The target is a cupin domain-containing protein from Actinomycetota. Its binding site spans several strands and adjoining loops, with a mix of aromatic, polar and charged side chains.

Target sequence: MHSFGFEDVRRRLEDANGGYEIVHASPGLEIGVYVLVAPEPDRQQPHADDEIYIPIAGSGTLQVEGEDVPVREGEALFVEAGAEHRFTAYESLSLLVVFARPAE

Starting nanobody (VHH): QVKLEESGGGLVQAGRSLRLSCAASEHTNSFRSMGWFRQAPGKERESVAVIETVEGTTSYADSVKGRFTISRDNAKKTLYLQMNSLKPEDTAVYYCAAEGSLSGGENSWGQGTQVTVSS

The predicted pose of the binder on its target:
């Protein structure tokens, strides 16, 4: 058990015009920092894990199975395993992402 | 999209060493794991060595334990395979692979680099 920071990672990724970096990984759990900077699109693929996105800076929209959901600090988003989704309508959006293996 | 490019292959005498490098388009800590795979003519691709990102845990095929070492340099975006005490049975095309959660959990692959070990 130990702590891990993410603000230095967030700033580094923002300065690089986006990217993704893992800050914690263990069996069944991954936590990363995901930064999206326009005009680069969100190129992610549907995942086998359940996901929680926690916006930590900026705003935008998440398209989930064709529906638009606003993305803003103070509200986390849950995306079930296999759901097609991508972020849109951002200028700079920084998130913590939790990937979790679905329960059996 | 993730791009991986292997280098360092070649022809080498048995008992000698080679070091393979894999240049990635992303820092190595953006992947859940990275690894080396190999494919000899007429055989299926097999895992050689894997390193997991956060803990740095490594695993090796039984046939290479004690002889091969996987390592990485996150700042240089590079994965390495140190291959010591090479044997003719190590002759294969060696592939770099990286597994990322944002790419759906599937490996991204390099083009491969040939390693040929003469007796």

All structures and binding changes here came from computational prediction, not from lab measurement. Numbering runs sequentially along each chain rather than following an antibody scheme.

At the start, the binder's CDR1 lay against target E21 and I22 through N29, while its R32 formed a salt bridge with target E30. In CDR2, V54 rested on target I22, H24 and A25. In CDR3, S101 hydrogen-bonded to target E30, and L102 sat among target Y20, Y34, Q44, H47 and F99. Each trial mutated the best binder so far, called the parent.

Trial 1 made S30V in CDR1, and recognition of the target was predicted to deteriorate. The serine had only grazed target Y20, E21 and I22, yet with valine the binder could not be placed reliably. A branched, nonpolar side chain may fit poorly beside this stretch of strand.

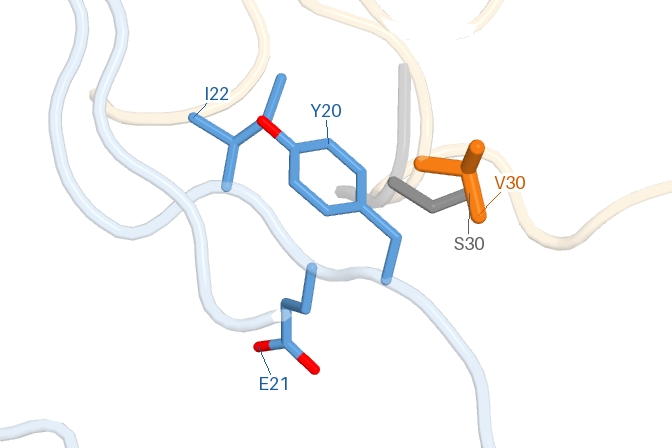
S30V near target Y20, E21 and I22, with the old side chain gray, the new one orange and target residues blue. These views use one predicted model apiece and draw its polar contacts as dashes; the description keeps to bonds found in a majority of the models.

In trial 2, the sequence containing E55M in CDR2 was predicted to bind far more tightly. The glutamate had made no lasting contact, whereas methionine lay across target A25, S26 and P27. A flexible, nonpolar chain probably suits these small, uncharged residues better than a carboxylate, which is costly to pull out of water. Binder R32 also gained a salt bridge to target D49 while giving up A25 and the S26 backbone, and binder N29 lost its hydrogen bond to target E21. E55M was carried forward.

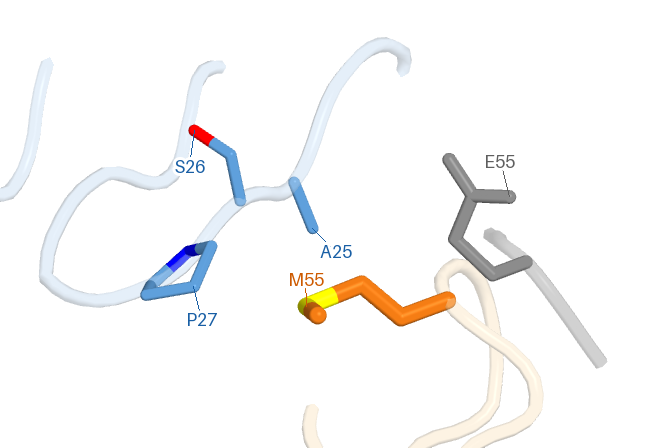
E55M with target A25, S26 and P27.

The bottom line on trial 3, S103Q in CDR3, was much poorer predicted binding. Serine had skimmed target Q45 and H47, while glutamine leaned on target Y20 and F99 in a shifted pose. That shift cost the parent's hydrogen bond from binder S30 to the target Y20 backbone and the bridge from binder R32 to target D49. The new packing apparently did not repay those losses in this background.

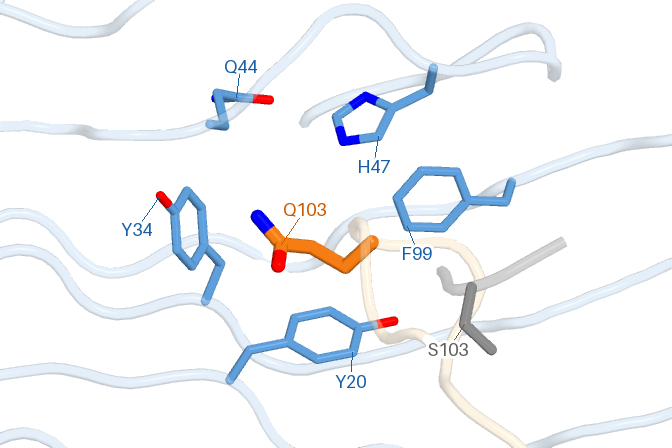
S103Q with target Y20, Y34, Q44, H47 and F99, the old binder overlaid on the new pose.

With N29R/S101Y/S103Y/G104N installed in trial 4, the binder was expected to be far inferior. In the parent, N29 paired backbones with target I22, and S101 hydrogen-bonded to target E30. The variant had no dependable pose. Enlarging the small residues around binder L102 may have crowded CDR3, but no single mutation can be blamed.

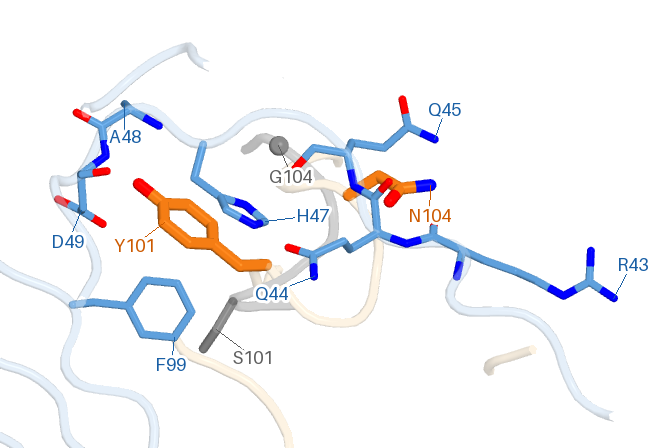
S101Y and G104N overlaid on the parent's pose, near target Q45, H47, D49 and F99.

Trial 5 tested G104T alone, and it came out far behind the parent in the prediction. This CDR3 glycine had hardly touched the target loop at Q45, P46 and H47, so lost contacts do not explain why no convincing complex emerged. The loop may need glycine's backbone freedom, or simply lack room for a side chain.

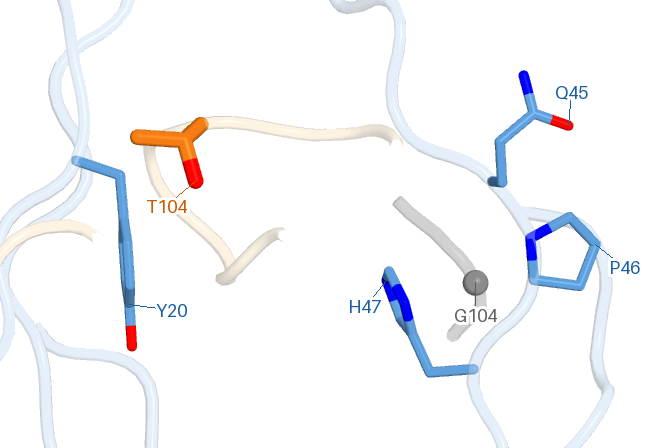
G104T overlaid on the parent's pose, with target Y20, Q45, P46 and H47.

For trial 6, modeling suggested that M55F/S101T/S103I/G104R caused a large loss of affinity. No reliable binding mode remained. The set put a rigid ring where methionine had covered target A25, S26 and P27, and added branching beside binder L102. It also removed binder G104, whose replacement had been enough to hurt in trial 5.

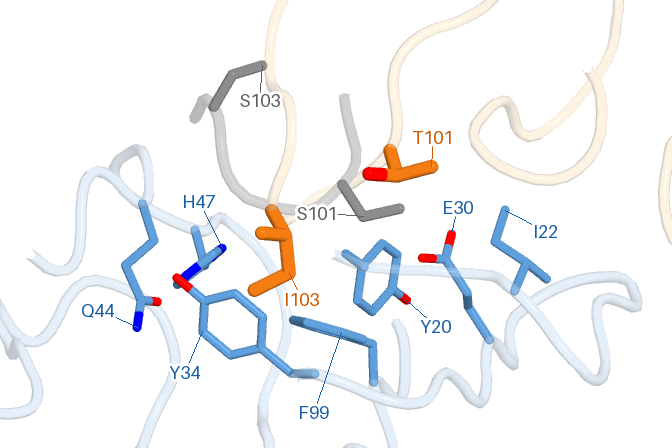
S101T and S103I near target Y20, E30, Y34, H47 and F99.

Trial 7 made H27N/S30A/T53S/L102V, and predicted recognition deteriorated sharply. The shorter valine still reached target Y20, Y34 and Q44 but no longer packed against H47 or F99. Alanine lacked the hydroxyl that binder S30 had offered the target Y20 backbone, and binder M55 slipped off target S26 and P27. Binder N27 and S53 made only glancing contacts. Thinner packing and the missing hydrogen bond are plausible causes, though neither was isolated here.

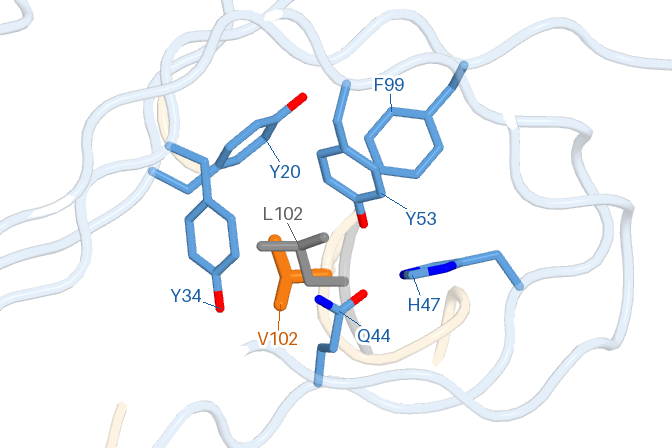
L102V among target Y20, Y34, Q44, H47, Y53 and F99.

In trial 8, the sequence containing L102F bound far more loosely in the model. Phenylalanine left leucine's place by target Y20 and Y34 and, as the pose shifted, settled against target G28, L29, E30, D49, F99 and R101. Binder S30 and R32 lost their respective links to target Y20 and D49. The ring was probably too large or rigid for the aromatic pocket that had held leucine.

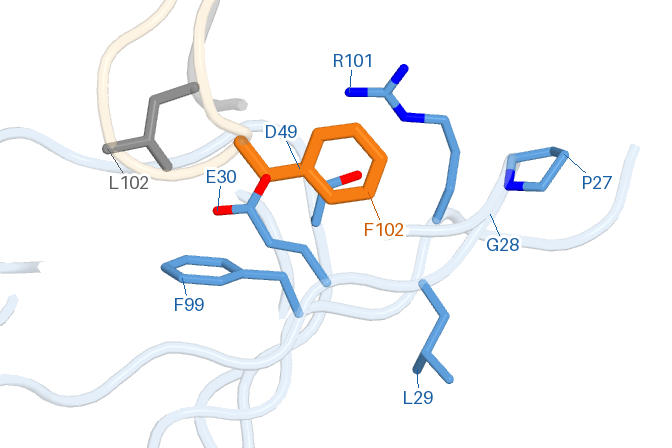
L102F with target G28, L29, E30, D49, F99 and R101, the old binder overlaid on the new pose.

The verdict on trial 9, H27N/N29I/S101Y/L102E, was much poorer predicted binding. Without a trustworthy pose, the cause is a matter of inference. Glutamate would bring a charge into leucine's largely aromatic pocket, and tyrosine is unlikely to reproduce the short reach from binder S101 to target E30.

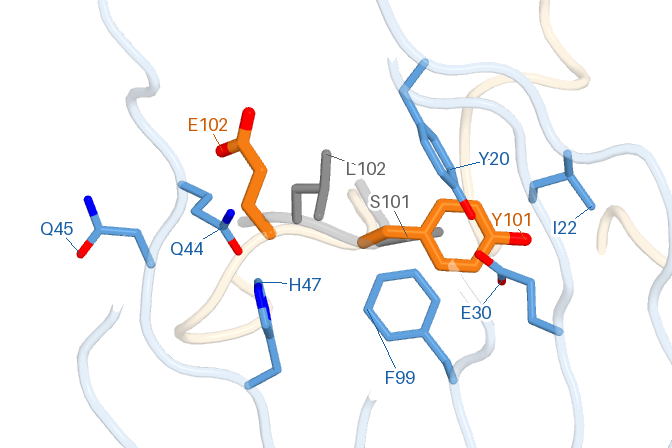
S101Y and L102E overlaid on the parent's pose, near target Y20, E30, Q44, H47 and F99.

With R32Y installed in CDR1, trial 10 gave a binder predicted to be far inferior. Arginine had bridged target E30 and D49, and the tyrosine variant found no settled position. A neutral ring cannot form those salt bridges, which suggests that positive charge at this acidic patch helps anchor the binder.

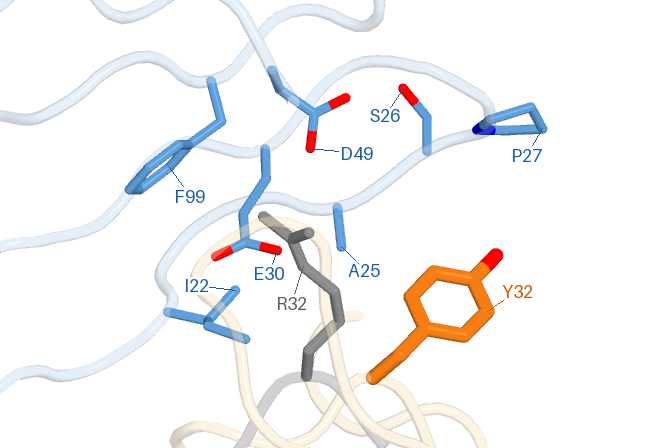
R32Y near target I22, A25, E30, D49 and F99.

Trial 11 tested S30L/F31Y/S101P/S103Y, which was computed to fall far behind the parent. The set removed the serine hydroxyls that had bonded to target E30 and the Y20 backbone, and enlarged binder F31, which had only brushed target I22. Proline may also have distorted CDR3. No credible complex formed in the model, and the individual effects cannot be separated.

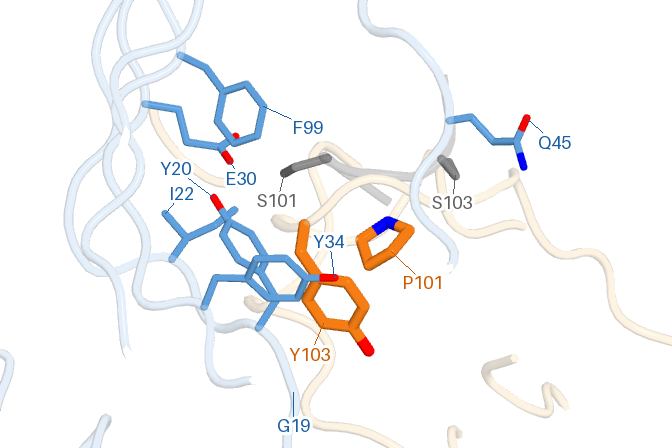
S103Y and S101P overlaid on the parent's pose, near target Y20, E30, Y34, Q45 and F99.

For trial 12, modeling suggested that the binder lost affinity upon S103H. Unlike the lightly engaged serine, histidine pressed against target Y20, Y34 and F99. The pose moved, and binder S30 and R32 again lost their links to target Y20 and D49. As in trial 3, a larger residue at 103 may have competed for the surface that binder L102 already used.

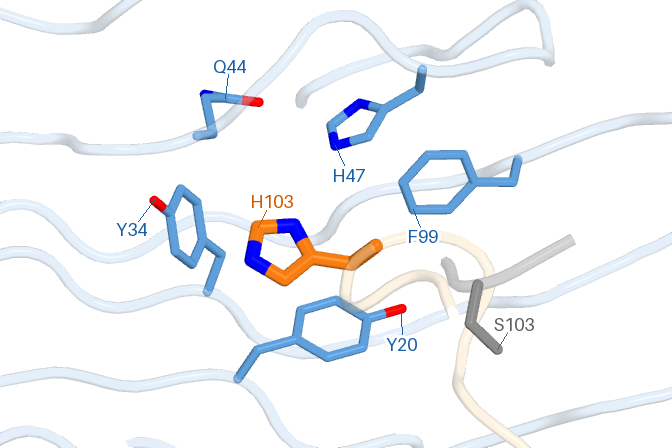
S103H with target Y20, Y34, Q44, H47 and F99, the old binder overlaid on the new pose.

Trial 13 made S30G/R32K/S101R/L102P, and recognition was predicted to deteriorate severely. Every replaced residue had been engaged with the target, and the variant could not be positioned with confidence. Proline probably filled the aromatic pocket poorly while constraining the backbone. Lysine kept the charge at binder position 32, but this combination cannot show whether it would substitute for arginine.

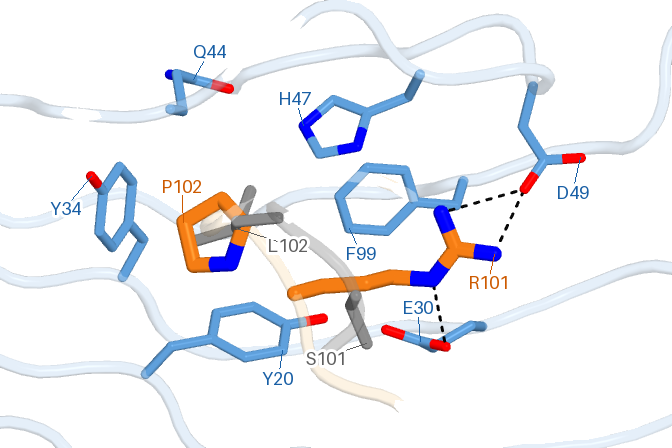
L102P and S101R near target Y20, E30, Y34, H47, D49 and F99.

In trial 14, the sequence containing G100H/L102I/S103Q/N107L, all in CDR3, was predicted to bind more tightly. Histidine rested on target Y20, where glycine had made no steady contact. Isoleucine kept target Y20, Y34 and F99 but exchanged packing on Q44 and H47 for Y53 and V97, suggesting that its shape better reached the pocket's nonpolar strand residues. Its backbone hydrogen-bonded to target H47, while binder Q103 took over the backbone pairing with target Q45. Binder position 107 stayed out of contact.

Elsewhere, binder E52 gained a salt bridge to target R101, perhaps offsetting that arginine's new proximity to binder R32. S103Q had been very damaging alone, so its effect seems to depend on its neighbors. No mutation can take sole credit, and all four were carried forward.

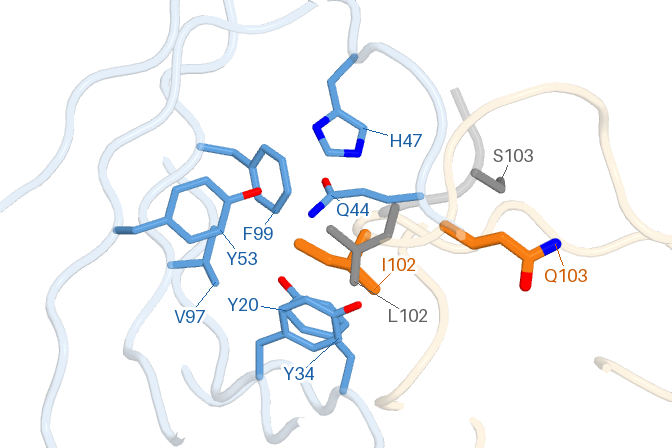
L102I and S103Q among target Y20, Y34, Q44, H47, Y53, V97 and F99.

The bottom line on trial 15, S30G, was poorer predicted binding. Glycine lost the hydrogen bond to the target Y20 backbone, and the pairing with target Q45 moved from binder Q103 to I102. New contacts between binder H27 and target R12 evidently did not compensate. Together with S30V, this points to a preference for serine's small, polar side chain.

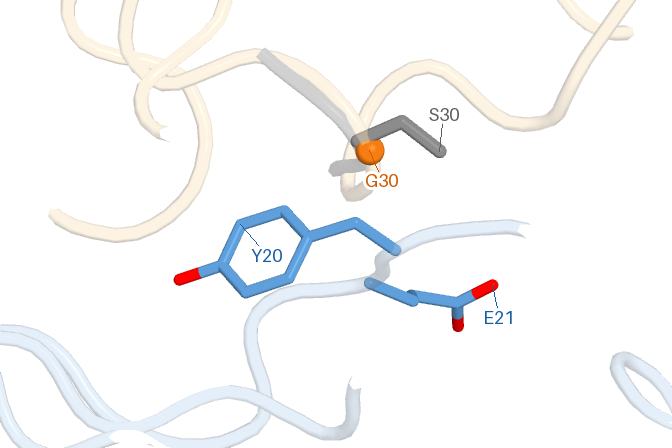
S30G beside target Y20 and E21.

With S33T/M55E/E99L/Q103M installed in trial 16, the binder was expected to be inferior. Glutamate at 55 merely brushed target A25 and S26, giving up methionine's packing. Binder M103 leaned on target R43 instead of pairing with Q45, and the bridge from binder E52 to target R101 disappeared. Binder positions 33 and 99 made no lasting contact before or after. Given trial 2, the reversal at 55 probably contributed.

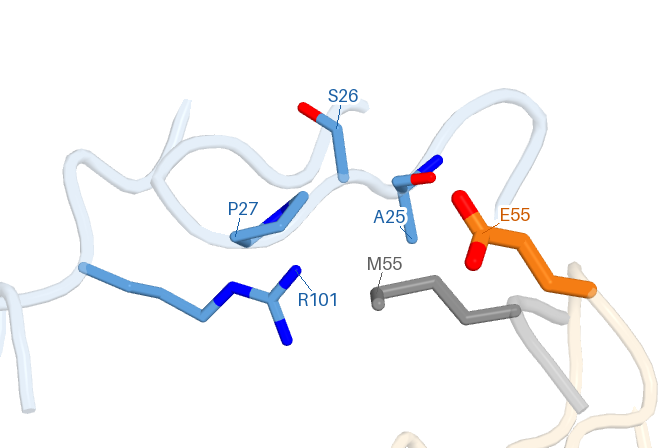
M55E with target A25, S26, P27 and R101.

The best design overall came from trial 14 and carried E55M/G100H/L102I/S103Q/N107L. It was predicted to bind far better than the start, with moderate confidence in the modeled interface.

Final sequence: QVKLEESGGGLVQAGRSLRLSCAASEHTNSFRSMGWFRQAPGKERESVAVIETVMGTTSYADSVKGRFTISRDNAKKTLYLQMNSLKPEDTAVYYCAAEHSIQGGELSWGQGTQVTVSS

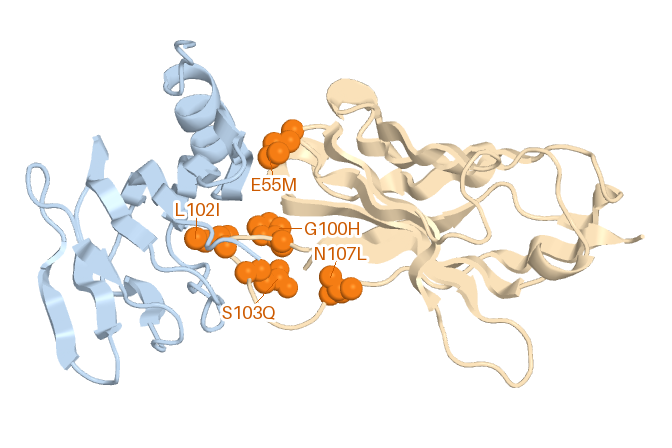
The whole final complex, with the target pale blue, the binder pale orange and side chains that differ from the start as orange spheres.

For this target, the predictions favor a medium-sized aliphatic residue at binder position 102, in the pocket lined by target Y20, Y34, Y53, V97 and F99. Isoleucine did best, in the company of H100 against target Y20 and Q103 paired with target Q45. They also favor a flexible, nonpolar side chain such as methionine at binder 55, covering target A25, S26 and P27, with V54 packing alongside. On the polar side, they favor arginine at binder 32 facing target E30 and D49, and serines at binder 30 and 101 for the target Y20 backbone and E30, respectively. Binder N29 and E52 support these by engaging target I22 and R101.

The predictions argue against an aromatic ring at binder 32 or 102, glutamate at 55, and replacing G104. They also disfavor enlarging 103 on its own, where extra packing came with a shifted pose and the loss of existing polar contacts.